# Side-chain replacements in a minibinder against autophagy-related protein 8

The site on autophagy-related protein 8 (Atg8) mixes nonpolar and aromatic side chains with many lysines and arginines, spread over strands, helices and loops. A binder has to cover the nonpolar surface while compensating the charged and polar groups from which it displaces water.

Target sequence: MRSAFKNEHSFEKRKAEAERIRQKYPDRIPVICEKADRTDIPTIDKKKYLVPSDLTVGQFVYVIRKRIKLAPEKAIFIFVDEVLPATAALMSAIYEEHKDEDGFLYVSYSGENTFGQL

The starting binder has 66 residues, forming an N-terminal loop and two helices: PPPEDDYISDEELKIYLPMYYLDLIYLAIARYYREAGDEEGLAAVTAFYESIARRKQAQVDEIRAR

Structure prediction before any mutation:
């Protein structure tokens, strides 16, 4: 499924924002985080994240869990380009490998460990 | 300096990130006491952790209400 953020904003506007943010905050990674599935996992109320370059994927998942107030017994999975990144990987390394042409890193979260199979 | 309007605030991130490490430390200590059968130690560390977690959640709730 195409990102809602990409549907709502032109490529040129997204690219301009990412360039401005990277120039203003060069030690941060601009991330768009959106819900991937249609199940009961809460929909996040803020999709834009400006995360420290030394943040791990596991730390980012923790931030998302806290933002959506997910019950501790509920699972959450993060996908980048339809794959589960390693929890120990740095978000900066993920960014360099998977950043979009517009300069944002797009991340999906799901209550299921299979991307897009509903 | 705070990030742009549509981004999660640095104030909120600065609470979550230390809490991440606190949670990992607590789980390790709780596991130690549980495996040792030390119910008094487990209860004490859990009460201490919960008091900190409660204070941090209150700070998050205040930030999000702004």

All structures and outcomes described here are computed predictions, and none has been measured. Each mutant is built on the current lead and compared with it, beginning with the starting design.

## I8W/M19I

The I8W/M19I mutant ranks far worse than the starting design. In the lead, binder Ile8 lies in the loop, pairing its backbone with target Lys48 and resting against Tyr49, while binder Met19 in the first helix touches target Tyr62. The mutant has no reliable modelled pose, so its contacts offer no explanation. Either the bulky indole or the branched isoleucine could be responsible.

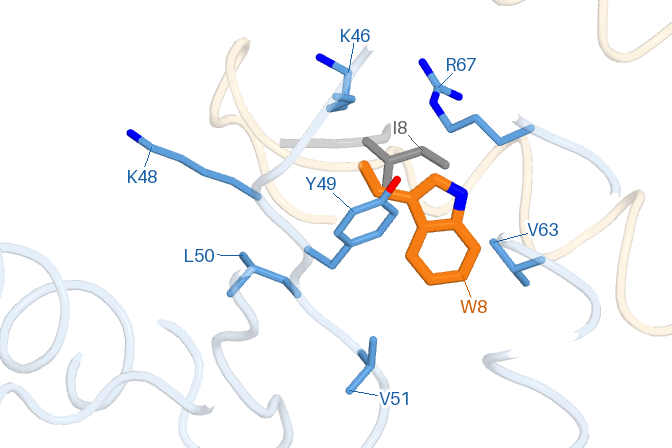
The I8W replacement, with the old side chain in gray, the new one in orange, and target residues including Lys48, Tyr49 and Leu50 in blue. Each close-up shows one of several predicted models, with close polar atoms joined by dashes; a bond that most other predictions lack is treated as absent in the text.

## D23I

With D23I, the modelled interaction gets much weaker. Binder Asp23, in the first helix, lies against target Tyr62 and hydrogen-bonds to it. The mutant cannot be placed with confidence, but a branched, wholly nonpolar side chain plausibly suits this position poorly because it cannot form hydrogen bonds.

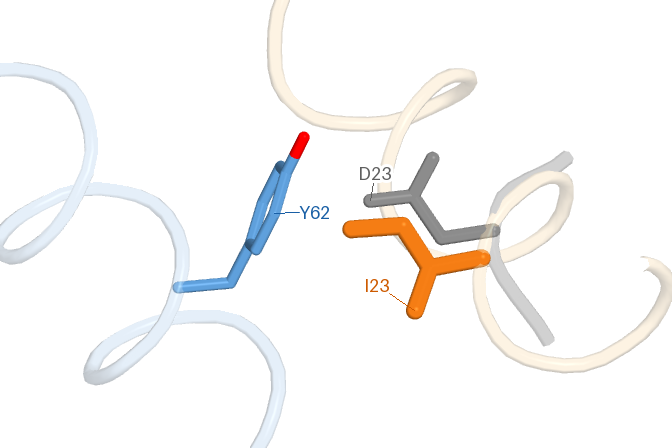
Binder replacement D23I beside target Tyr62.

## Y16E

Y16E comes out behind in the prediction. The binder's Tyr16, in the first helix, covers target Val63 and Lys66. Glutamate touches Tyr62 and Lys66 but leaves Val63. Elsewhere, binder Gln57 gains a hydrogen bond to target Lys66, and binder Glu4 loses its salt bridge to target Lys24. Covering nonpolar surface seems to be worth more here than putting an acid near a lysine.

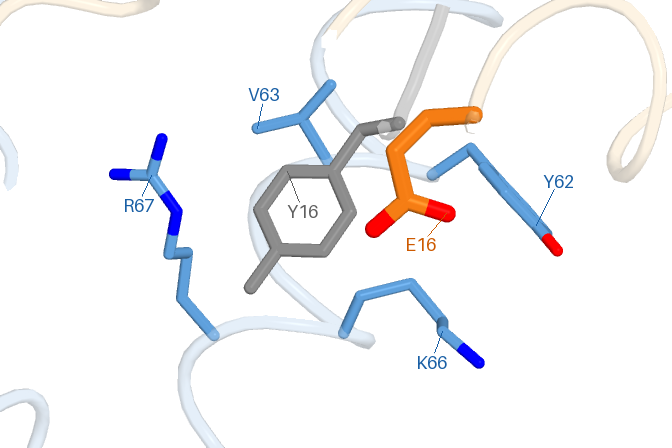
Y16E with target Tyr62, Val63, Lys66 and Arg67.

## Y7Q

Y7Q ranks about level with the lead and is not kept. Tyr7 in the binder's loop hydrogen-bonds to target Glu17 and sits among Ile21, Lys48, Tyr49 and Leu50. With glutamine the pose shifts, and the new side chain meets target Tyr25 and Leu50. Binder Glu4, Asp5 and Asp6 lose polar contacts, but Asp6 now pairs its backbone with target Lys48 and Leu50, which may offset the losses.

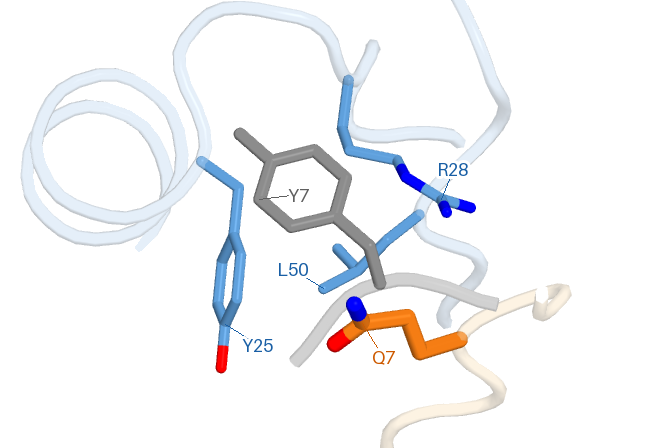
Y7Q near target Tyr25, Arg28 and Leu50, with the old binder laid onto the new pose.

## R64K

The prediction hardly moves with R64K, and the starting design remains the lead. Binder Arg64, in the second helix, forms a salt bridge with target Asp45, leans on Arg67 and hydrogen-bonds to the Arg67 backbone. Lysine keeps the positive charge and the Arg67 contacts but loses the bridge, which therefore seems to contribute little.

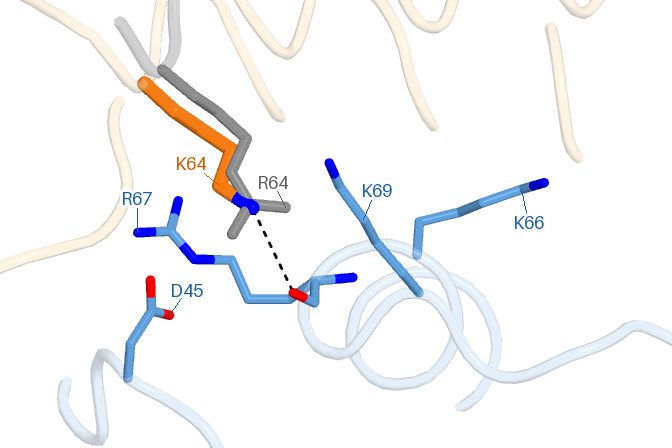
R64K among target Asp45, Lys66, Arg67 and Lys69.

## D5F

D5F comes out far ahead in the prediction and becomes the current lead. Asp5 in the binder's loop offers only a backbone hydrogen bond to target Lys46. Phenylalanine instead nestles among target Glu17, Ile21, Lys48, Tyr49, Leu50 and Phe104, largely the pocket that binder Tyr7 occupies in the starting design.

The pose shifts with it. Binder Pro2 reaches target Ile21, Tyr25 and Leu50, and binder Tyr7 moves toward target Arg28. Binder Asp6 pairs its backbone with target Lys48 and Leu50 and trades its Lys48 salt bridge for one with Arg67, while binder Glu4 parts from target Lys24. The likely source of the gain is a nonpolar ring buried in a register that also suits the neighbouring residues.

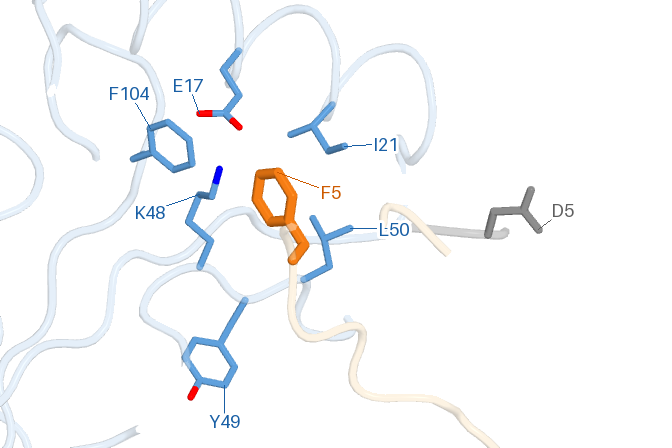
D5F with target Glu17, Ile21, Lys48, Tyr49, Leu50 and Phe104, the old binder overlaid on the new pose.

## E50R

E50R ranks about the same as the current lead and is not carried forward. Neither glutamate nor arginine at this position in the binder's second helix makes a lasting contact with the target, which probably explains why the charge reversal is tolerated.

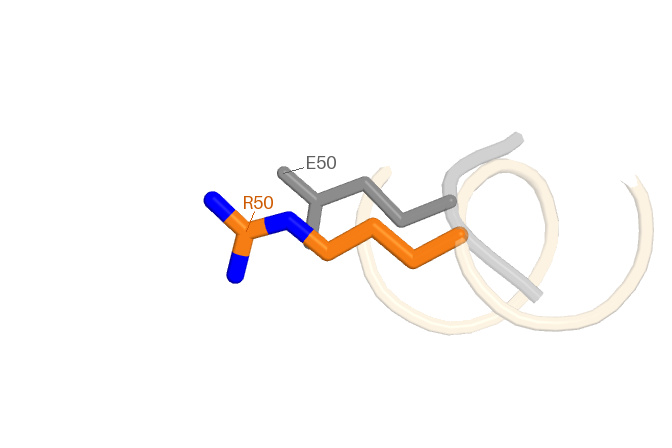
E50R on the binder, with no target residue near enough to draw.

## F5R/D6E

The modelled interaction becomes far weaker with F5R/D6E. Binder Arg5 leaves the pocket and makes only a backbone hydrogen bond to target Lys46. Binder Glu6 forms a salt bridge with target Lys48, but it sits near the like-charged Glu17 and lacks aspartate's backbone pairing and Arg67 bridge. The pose shifts, binder Pro2 loses its packing, and several contacts of the starting design return. Losing the buried ring is a plausible cause, though the two replacements are not separated.

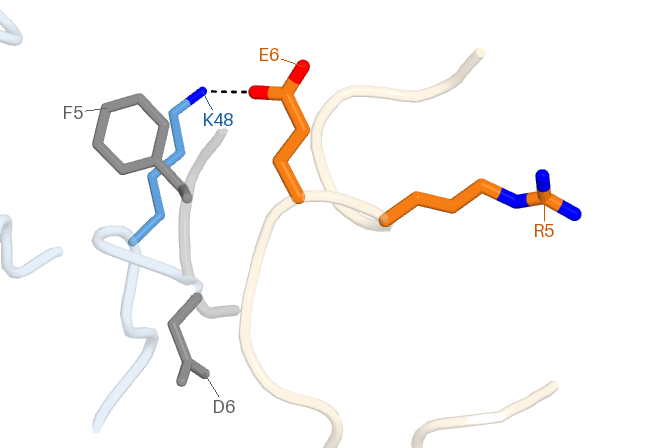
F5R/D6E beside target Lys48, with the old binder superimposed on the new pose.

## L13F

L13F falls far behind in the prediction. Leu13, in the binder's first helix, fits against target Pro52 and Leu55, whereas phenylalanine touches Leu55 and Gln59. Binder Leu17 loses its own contact with Gln59, and binder Asp6 loses target Lys46. The ring may be too large for this spot, and new polar contacts, including one from binder Tyr16 to target Arg67, do not appear to compensate.

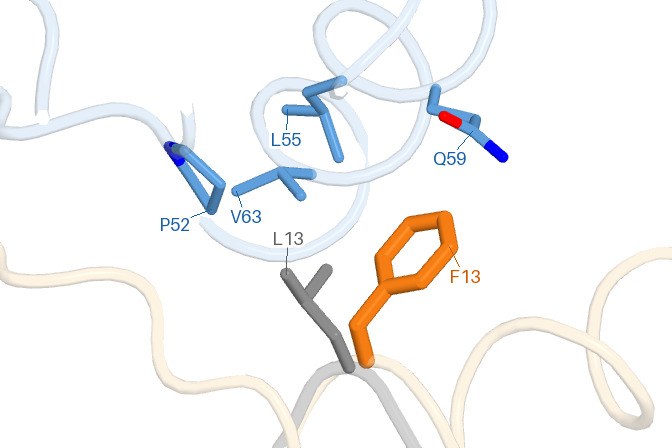
L13F against target Pro52, Leu55, Gln59 and Val63.

## R64E

R64E ranks far worse than the current lead. Binder Arg64 rests on target Arg67 despite their like charges, and glutamate turns this into a salt bridge, so the local contacts do not explain the result. Farther away, binder Ile8 loses its backbone pairing with target Leu50, and binder Tyr7 swaps its hydrogen bond to target Arg28 for a backbone one. The cost may lie in this disturbance of the loop.

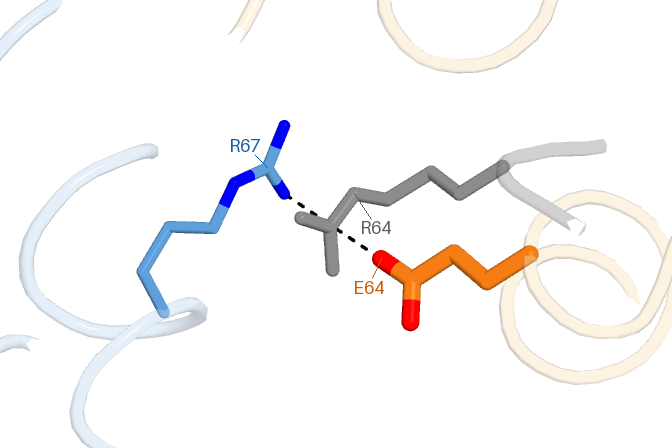
Binder replacement R64E next to target Arg67.

## K14A

K14A leaves the modelled interaction essentially unchanged, and the lead stays as it is. Neither lysine nor alanine at this position in the binder's first helix holds a steady target contact. A salt bridge appears between binder Glu4 and target Arg20, without evident benefit.

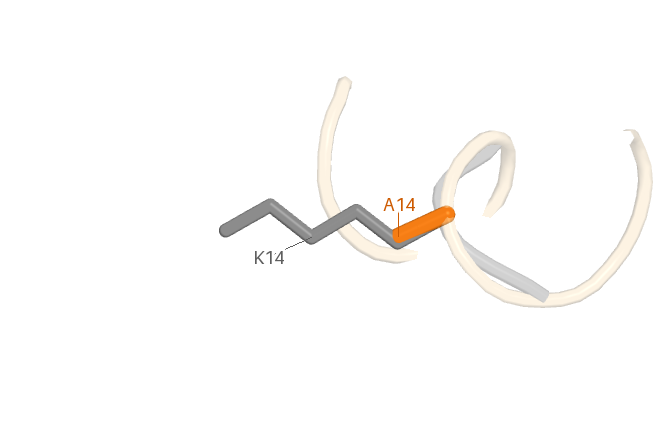
K14A on the binder, too far from the target for any of its residues to be drawn.

## D6L

With D6L, the binder comes out far behind in the prediction. Leucine preserves the backbone pairing with target Lys48 and Leu50 and still touches Lys46, Tyr49 and Arg67, but it cannot form the salt bridge to Arg67. Binder Ile8 also loses its packing against target Tyr49 and Phe60 and its backbone bond to Leu50. The carboxylate probably both complements this basic patch and helps seat the adjoining loop.

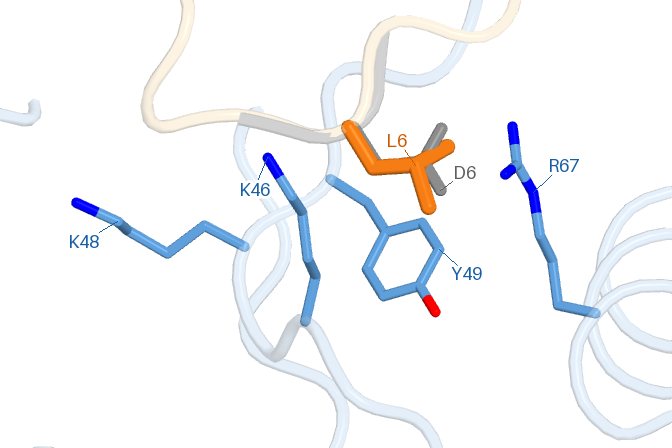
D6L among target Lys46, Lys48, Tyr49 and Arg67.

## P1Y

P1Y ranks worse than the current lead. At the tip of the binder's loop, proline and tyrosine alike only graze target Tyr25, and the other change is a gained salt bridge from binder Glu4 to target Arg20. These contacts do not account for the decline.

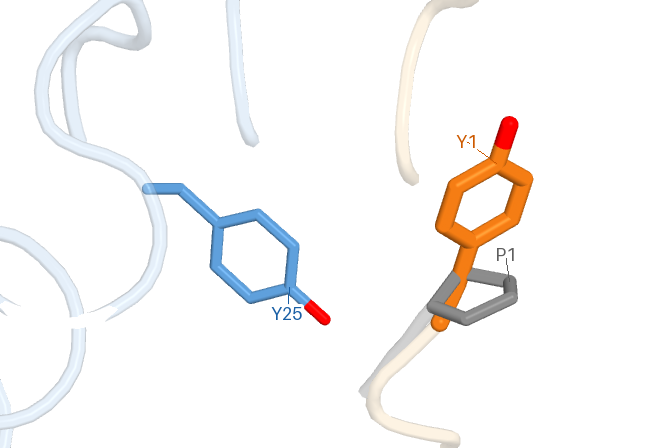
Binder replacement P1Y near target Tyr25.

## E12A/D23K

E12A/D23K makes the modelled interaction much weaker. In the first helix, binder Glu12 forms a salt bridge with target Arg67, which alanine gives up. Binder Lys23 still touches target Tyr62, but it loses aspartate's hydrogen bond to that residue and its bridge to Lys66, and it brings positive charge close to Arg65. The binder's loop also loses bonds to target Arg28 and Leu50. Both replacements plausibly worsen the charge match, and their shares are unknown.

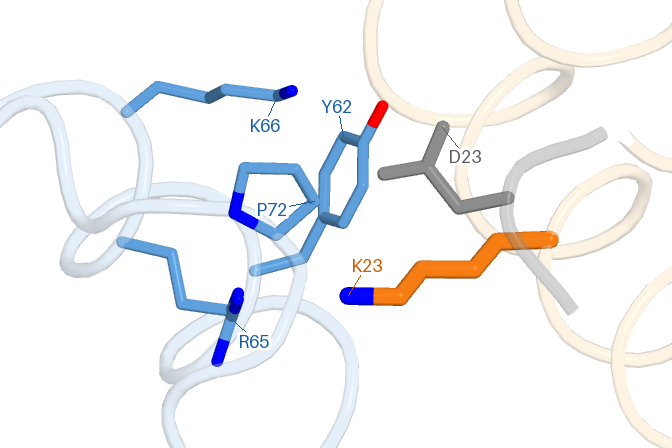
D23K with target Tyr62, Arg65, Lys66 and Pro72.

## D6L/E12R

The D6L/E12R mutant ranks far worse. In the lead, binder Asp6 and Glu12 each form a salt bridge with target Arg67. The mutant removes both acids, adds a positive charge and yields no trustworthy pose. Repulsion is a reasonable guess, but D6L alone is already very costly, so the effect of E12R remains uncertain.

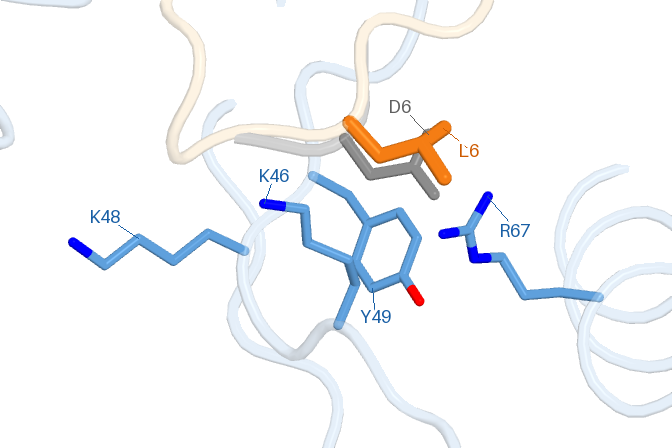
D6L shown with target Lys46, Lys48, Tyr49 and Arg67.

## Y20M

The modelled interaction gets stronger with Y20M, which joins D5F in the current lead. Tyrosine and methionine at this position in the binder's first helix both lie against target Gln59 and Tyr62. Binder Glu4 gains the bridge to target Arg20, but that also appears in mutants that rank level or worse. The flexible thioether may fit this surface more closely than a rigid ring, though the contacts do not establish it.

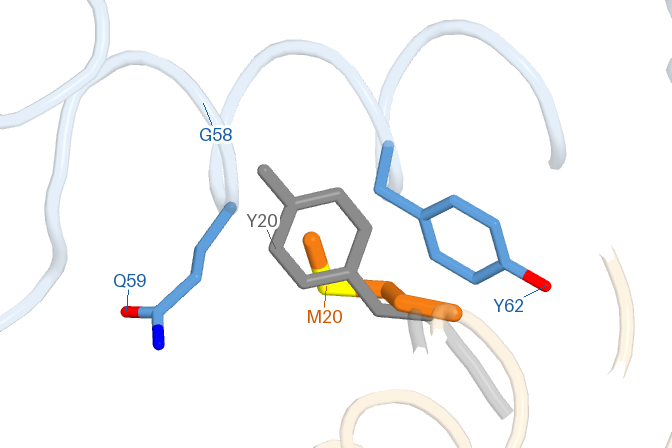
Y20M against target Gly58, Gln59 and Tyr62.

## L17I/D23H

L17I/D23H ranks better, and both replacements enter the current lead. In the first helix, binder Ile17 touches target Gln59 just as leucine does. Binder His23 gives up aspartate's hydrogen bond to target Tyr62 and its bridge to Lys66, but it packs against Tyr62, Arg65 and Pro72 and hydrogen-bonds to the Pro72 backbone. Binder Leu27 loses target Pro72 and Glu73, while binder Ile8 gains target Val51. A polar ring that can both pack and hydrogen-bond may suit position 23, but neither replacement is tested alone.

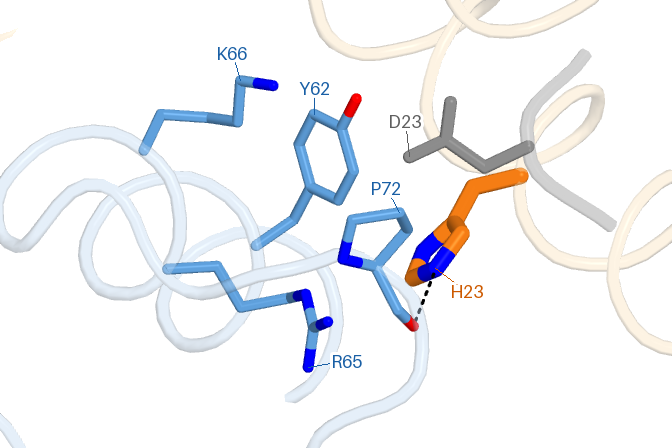
D23H among target Tyr62, Arg65, Lys66 and Pro72.

## S9T

S9T comes out level in the prediction and is not adopted. Serine and threonine at this position in the binder's loop both merely brush target Arg28, so the added methyl group seems to find little to cover.

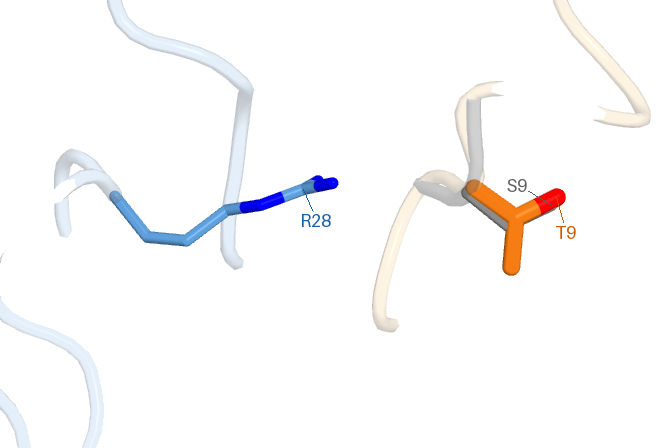
Binder replacement S9T near target Arg28.

## D6K/Y7D

D6K/Y7D lands far behind the current lead in the prediction. Binder Lys6 keeps the backbone pairing but faces target Arg67 with a like charge. Binder Asp7 forms a salt bridge with target Arg28 at the expense of tyrosine's packing against Tyr25, Arg28 and Leu50. Binder Pro2, Pro3 and Ile8 also lose contacts. The result agrees with D6L in suggesting that position 6 needs its acid, although losing the ring may contribute too.

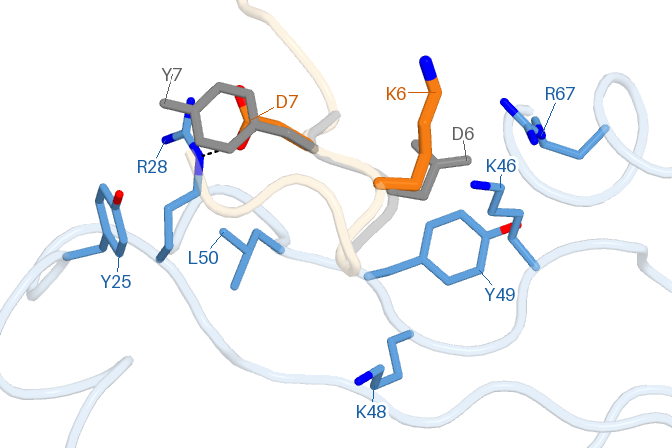
D6K/Y7D with target residues including Tyr25, Arg28, Leu50 and Arg67.

## D5F/L17I/Y20M/D23H

The best design overall carries D5F/L17I/Y20M/D23H. It ranks far better than the starting design, and its interface is predicted with confidence.

Its sequence is: PPPEFDYISDEELKIYIPMMYLHLIYLAIARYYREAGDEEGLAAVTAFYESIARRKQAQVDEIRAR

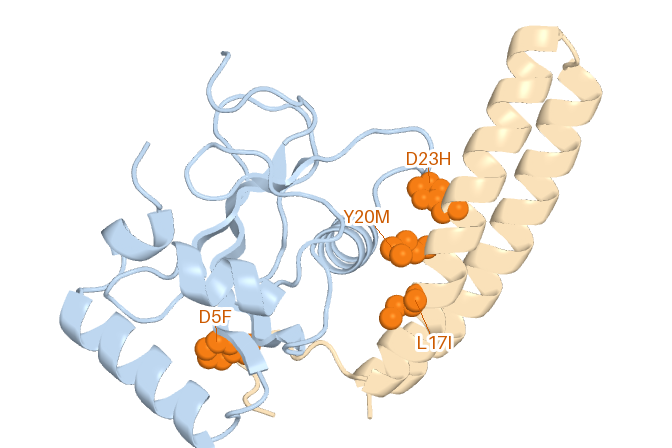
The whole final complex, with the target in pale blue, the binder in pale orange and the side chains of D5F/L17I/Y20M/D23H as orange spheres.

## What this target wants from a binder

The predictions favor a binder loop that pairs its backbone with target Lys48 and Leu50 and places phenylalanine at position 5, in the pocket lined by target Ile21, Leu50 and Phe104. Aspartate is favored at binder position 6, where it joins binder Glu12 in engaging target Arg67. Binder Tyr7 covers target Tyr25 and Arg28, and binder Ile8 fills the nonpolar patch around target Tyr49, Phe60 and Val63, although neither is varied alone in this pose.

Along the binder's first helix, the predictions favor leucine at 13, tyrosine at 16 and methionine at 20, with isoleucine at 17 and histidine at 23 supported as a pair. Position 64 does better with a basic side chain than with an acid, despite the nearby target Arg67. Binder positions 9, 14 and 50 make little or no contact and tolerate the replacements tried.

The changes to avoid, according to the predictions, are removing the binder's ring at 5 or its acid at 6, enlarging position 13 to phenylalanine, and placing glutamate at 16 or 64, isoleucine at 23 or tyrosine at 1. Positive charge at 6, 12 or 23 and tryptophan at 8 are also suspect, though each appears only in a double mutant. A new salt bridge is no guarantee of stronger predicted binding, especially when it comes with a loss of packing or backbone pairing in the loop.